Designing a minibinder against a Vitreoscilla phasin family protein

Target sequence: MSNNLNETFSKSSLEALAKLNEATALALKSTEELFRLNLEYTKKSFEQNSQIAESFFKTPGNPQEKTKEVTQWANSQNSQLTEHLQALYKWSEEVQQNTQKLAESQLESTQESIKIQLDALKAAAPEQAQPFFDRIQAAFQTSQQTVSSLQNTAKEVQRNVAETVKQTQKATAEAVKNAGNQN

Starting minibinder: SKAAKLAALVREYARKIREVIEKAEKEIRGARSPESPLRSASRAVITITKLRVDFNTAILKLLLS

Every structure and effect reported here comes from computational prediction, not measurement.

1. With the starting design as the reference, what does N56L do in the binder's second helix? Prediction: the modelled interaction gets much weaker. Leucine still lies against the target's Trp73 and Gln77, but cannot keep Asn56's hydrogen bond to Gln77, and several first-helix contacts also disappear. The site probably needs polarity as well as fit.

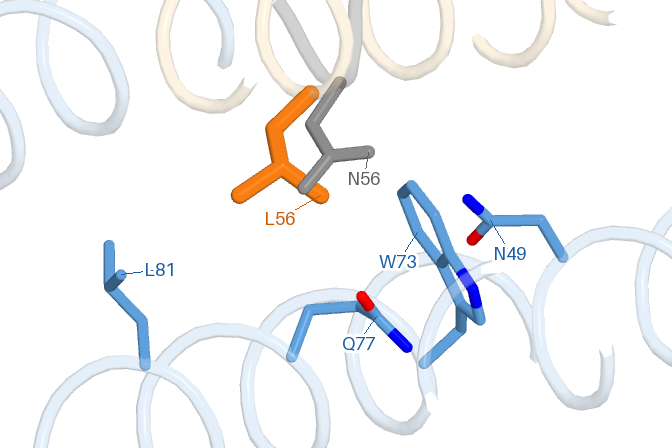
N56L near the target's Trp73 and Gln77, with the old side chain gray, the new one orange and target residues blue. Dashes in these pictures mark polar contacts in a single prediction; a bond that most other predictions lack is treated as absent in the text.

2. How does A3F+V45W, enlarging a residue in each helix, fare? Prediction: it underperforms in silico. Position 3 touches the target's Phe57 either way. Tryptophan at 45 leaves target Leu34 and reaches Val157, Asn160 and Val161, while binder Arg52 loses its hydrogen bond to target Gln77. Crowding is plausible, but the substitutions' effects cannot be separated.

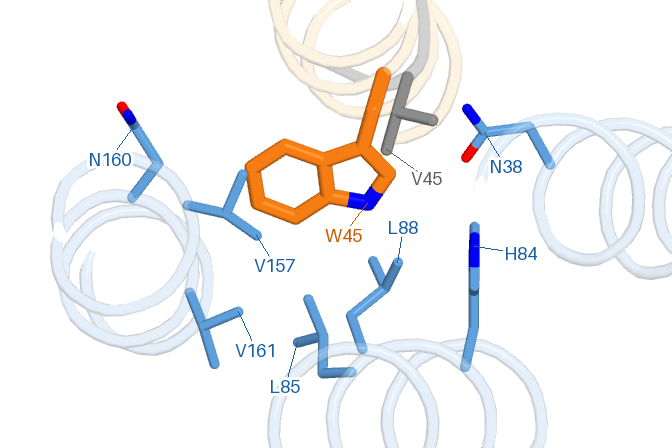
V45W amid the target's Asn38, Leu88, Val157, Asn160 and Val161.

3. What follows from R52Q, midway along the second helix? Prediction: the variant is level with the reference. Arginine hydrogen-bonds to the target's Gln77, Gln80 and Tyr41 backbone. Glutamine stays against Tyr41 and bonds to Ser45 instead, while binder Thr49 gains a hydrogen bond to target His84. Arginine's network thus appears replaceable.

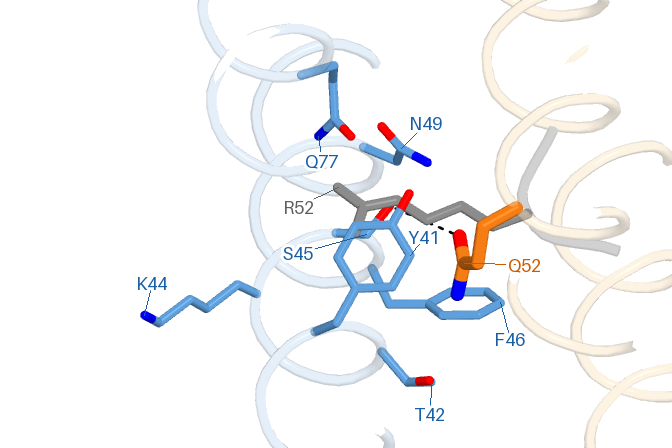
R52Q with the target's Tyr41, Ser45 and Gln77.

4. What happens with P37A, near the start of the second helix? Prediction: the modelled interaction gets weaker. Proline rests on the target's Thr31, which alanine only grazes. The ring may both fill this spot and shape the beginning of the helix.

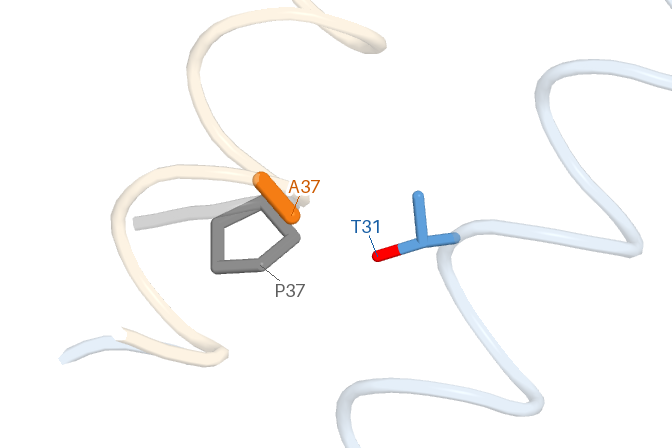
P37A beside the target's Thr31.

5. What does R52H do? Prediction: it outperforms in silico and becomes the reference. Histidine gives up arginine's hydrogen bonds, nestles against the target's Tyr41, Thr42 and Phe46, and bonds to Thr42. Binder Thr49 bonds to target His84, though binder Tyr13 and Ala14 lose contacts. Since glutamine also brought the His84 bond, the advantage may lie in a compact, polar ring fitting beside aromatic neighbours.

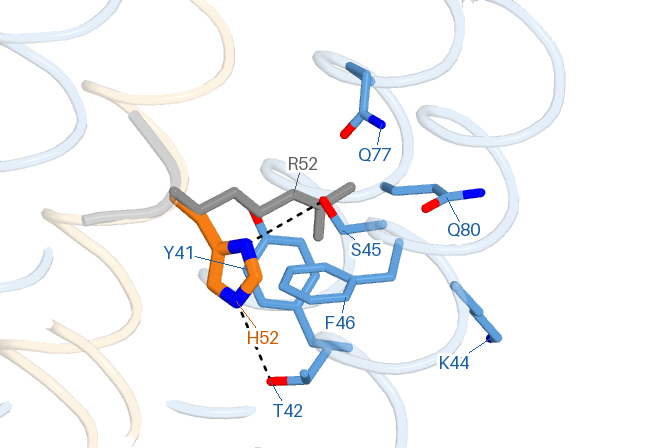
R52H with the target's Tyr41, Thr42, Phe46 and Gln77.

6. With His52 in place, what is the effect of E35N? Prediction: predicted binding is weaker. Both side chains touch the target's Thr146 and Ser149, but the shorter asparagine moves the hydrogen bond from Thr146 to Ser149. Binder Leu38 also loses its backbone bond to target Thr31, so glutamate's reach may help seat this end of the helix.

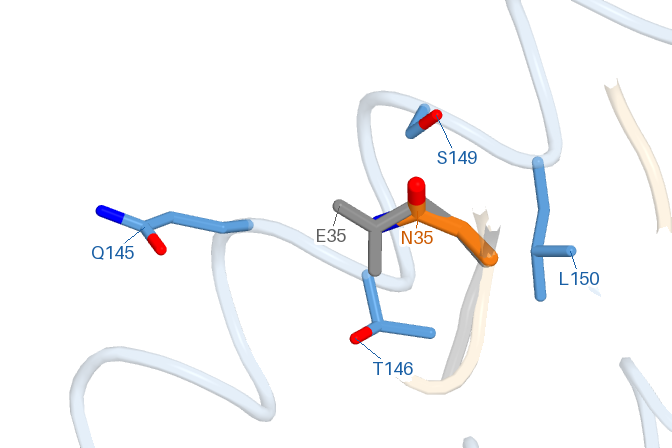
E35N beside the target's Thr146 and Ser149.

7. How does the smaller side chain of V45A fare? Prediction: it underperforms in silico. Valine touches the target's Leu34 and Asn38, alanine only Leu34. Binder Thr49 loses its hydrogen bond to target His84, and new first-helix contacts do not make up the difference. Alanine probably underfills the site.

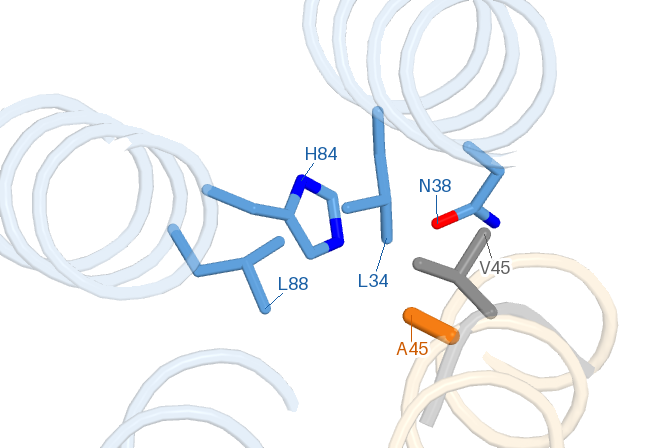
V45A with the target's Leu34, Asn38 and His84.

8. What comes of N56Y+L63V, both in the second helix? Prediction: the modelled interaction gets weaker. Tyrosine keeps contact with the target's Trp73 but trades asparagine's hydrogen bonds to Asn49 and Gln77 for one to Asn78. Valine at 63 retains target Val70 but no longer reaches Phe56 or Phe57. Either loss could matter, and the first echoes trial 1.

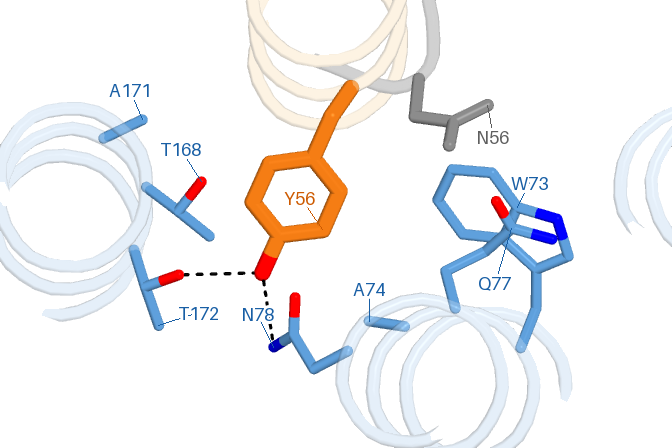
N56Y with the target's Trp73, Ala74, Gln77 and Asn78.

9. What does I17A+L38D do, with a substitution in each helix? Prediction: predicted binding is far weaker, with no reliable placement of the binder. In the reference, Ile17 touches the target's Phe46, and Leu38 sits among Ser30, Thr31, Trp91, Leu150 and Thr153. Burying a charge there is probably costly, although trimming Ile17 may contribute.

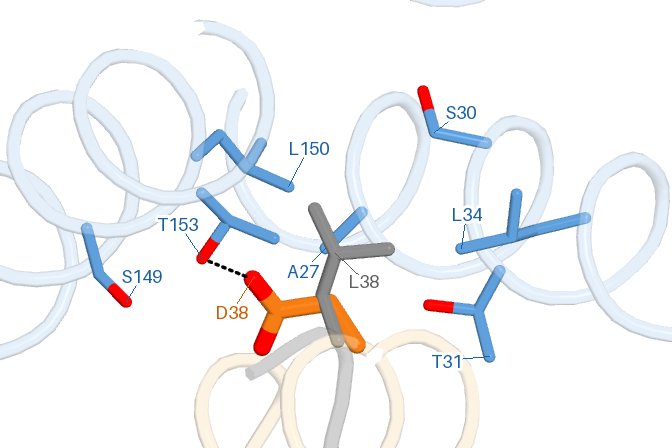
L38D near the target's Ser30, Thr31, Leu150 and Thr153.

10. What about V45L, which adds one carbon? Prediction: it underperforms in silico by a wide margin. Leucine keeps the target's Leu34 and Asn38 and adds Leu88, yet binder Thr49 parts from target His84, and binder Ile46 from target Val157. With alanine and the tryptophan-containing variant also behind, valine's particular size and shape seem to suit this site.

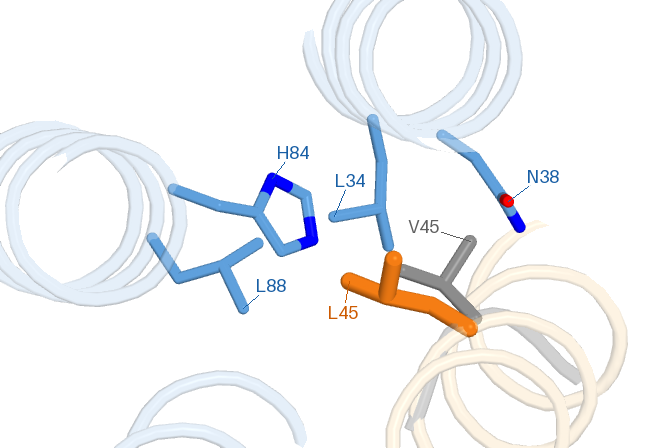
V45L with the target's Leu34, Asn38, His84 and Leu88.

11. How does K50T affect the second helix's contacts? Prediction: the modelled interaction gets much weaker. Lysine hydrogen-bonds to the target's Asn160 and forms a salt bridge with Glu163, whereas threonine makes no lasting contact. Binder Thr49 also loses target His84. Length and positive charge both appear useful here.

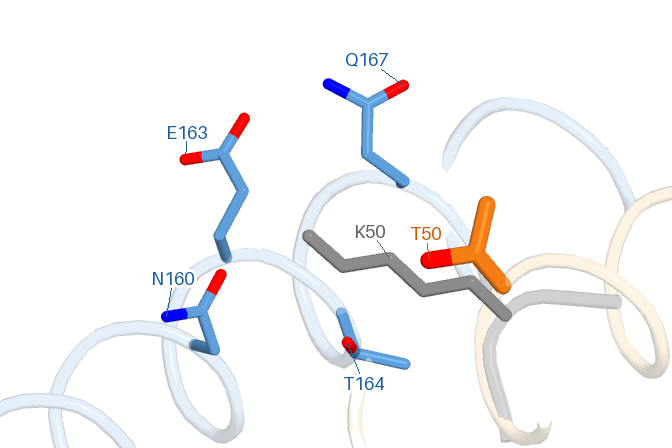
K50T near the target's Asn160 and Glu163.

12. What results from P34L+L64Y, in the binder's loop and near its C-terminus? Prediction: predicted binding is far weaker, and the binder's position becomes uncertain. In the reference, Pro34 touches the target's Thr24, and Leu64 meets Thr67 and Val70. Tyrosine may be too bulky, or leucine may disturb the loop, but there are no dependable new contacts to settle the matter.

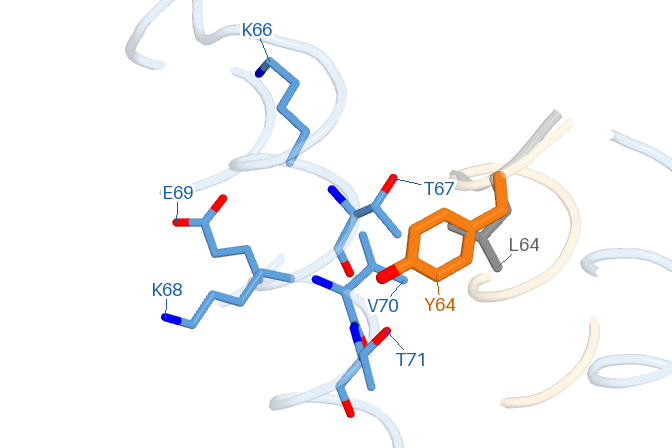
L64Y, with the variant overlaid on the earlier design's pose, near the target's Thr67 and Val70.

13. How does L38W+A41M, enlarging neighbours on one helix face, fare? Prediction: it underperforms heavily in silico, again without a trustworthy binding arrangement. Leu38 already occupies the pocket by the target's Trp91 and Leu150, and Ala41 lies against Phe35. The combined bulk probably exceeds the available room, though neither substitution is tested alone.

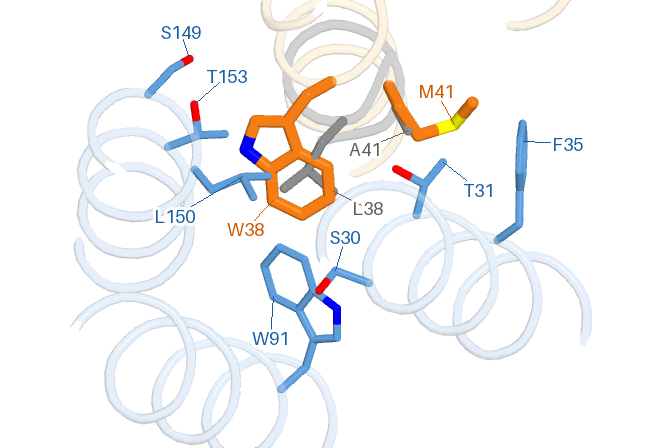
L38W+A41M with the target's Thr31, Phe35, Trp91 and Leu150.

14. What is the effect of P34E+L38V? Prediction: predicted binding is about unchanged. Glutamate gives up proline's contact with the target's Thr24. Valine loses some of leucine's packing but keeps target Trp91, Leu150 and Thr153, plus the backbone hydrogen bond to Thr31. A smaller aliphatic residue seems acceptable at 38, and proline is dispensable at 34 in this pairing.

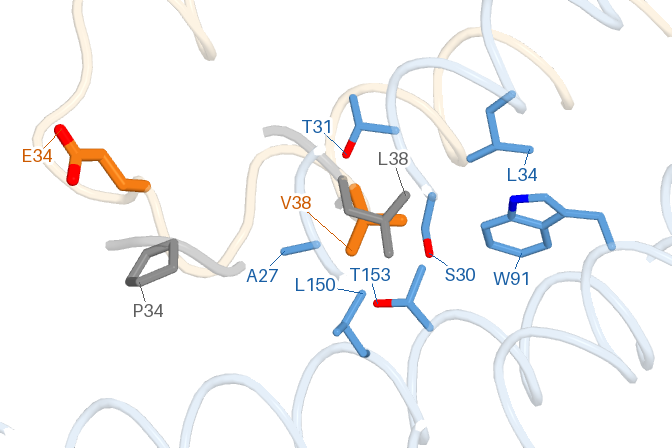
P34E+L38V, showing the target's Thr31, Trp91, Leu150 and Thr153.

15. What does A3M do at the start of the first helix? Prediction: the modelled interaction holds roughly steady. Methionine, like alanine, touches only the target's Phe57. The extra length finds no new partner, suggesting that this edge position tolerates size without rewarding it.

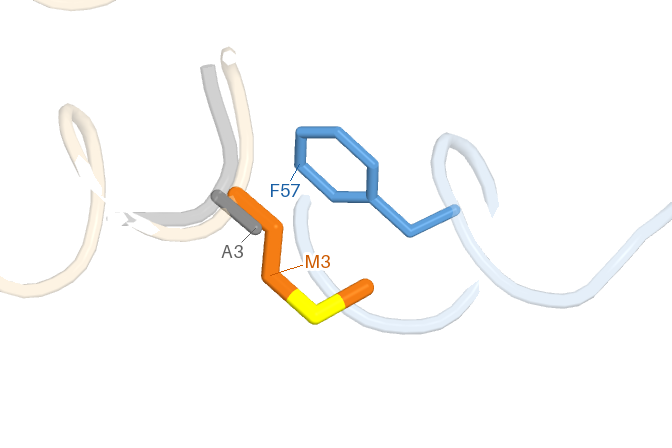
A3M beside the target's Phe57.

16. How does V10R+I48V, with a substitution in each helix, fare? Prediction: it outperforms in silico and becomes the reference. Val10 has no persistent target contact, while the longer arginine reaches the target's Ser50. Valine at 48 keeps isoleucine's contact with target Asn38. Binder His52 adds a hydrogen bond to target Ser45, and binder Ala14 regains target Phe46, though the binder's Asp54 and Asn56 lose bonds to the target's Gln167 and Asn49, respectively. The pair may seat the helices better, but neither substitution can take sole credit.

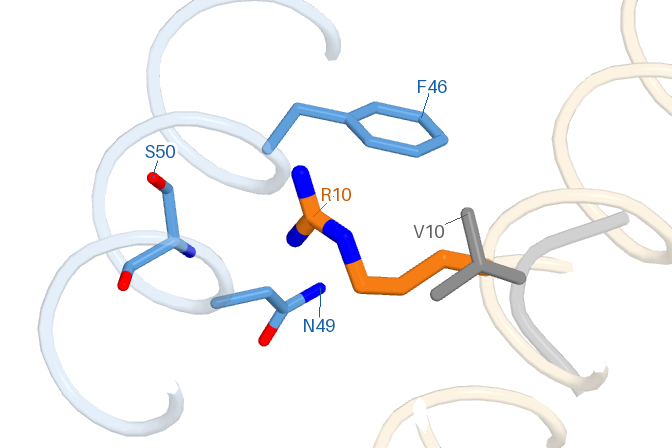
V10R near the target's Phe46, Asn49 and Ser50.

The best design overall carries V10R+I48V+R52H, and its predicted binding is far stronger than the starting design's, with a confidently modelled interface.

Final minibinder: SKAAKLAALRREYARKIREVIEKAEKEIRGARSPESPLRSASRAVITVTKLHVDFNTAILKLLLS

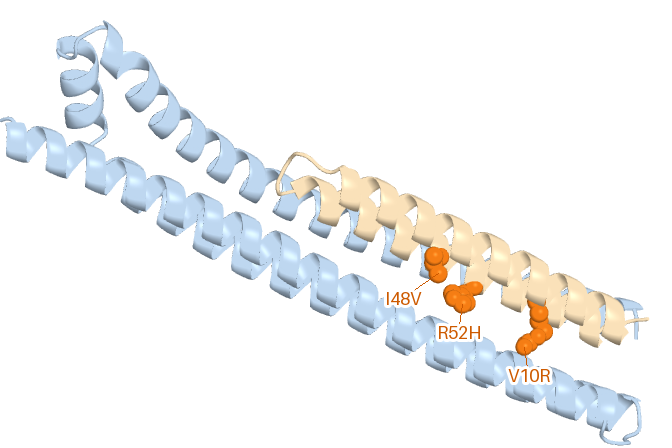
The whole final complex, with the target pale blue, the binder pale orange and side chains that differ from the start as orange spheres.

For this target, the predictions favor a binder whose second helix carries most of the interface, mixing closely fitted nonpolar residues with well-placed polar ones. They favor leucine or valine at binder position 38 against target Trp91 and Leu150, proline at 37, and valine at 45 against target Leu34 and Asn38. The preferred polar contacts, binder residue first, are Glu35 to Thr146, Lys50 to Asn160 and Glu163, His52 to Thr42 and Ser45, and Asn56 to Gln77. Binder Thr49's bond to target His84 also seems worth preserving.

Evidence from paired substitutions is less direct, but supports keeping binder Ile17, Ala41, Leu63 and Leu64 against the target's nonpolar patches, and using Arg10 together with Val48. The predictions discourage resizing position 45, shortening 35 or 50, making 56 nonpolar and, more tentatively, putting charge or bulk at 38.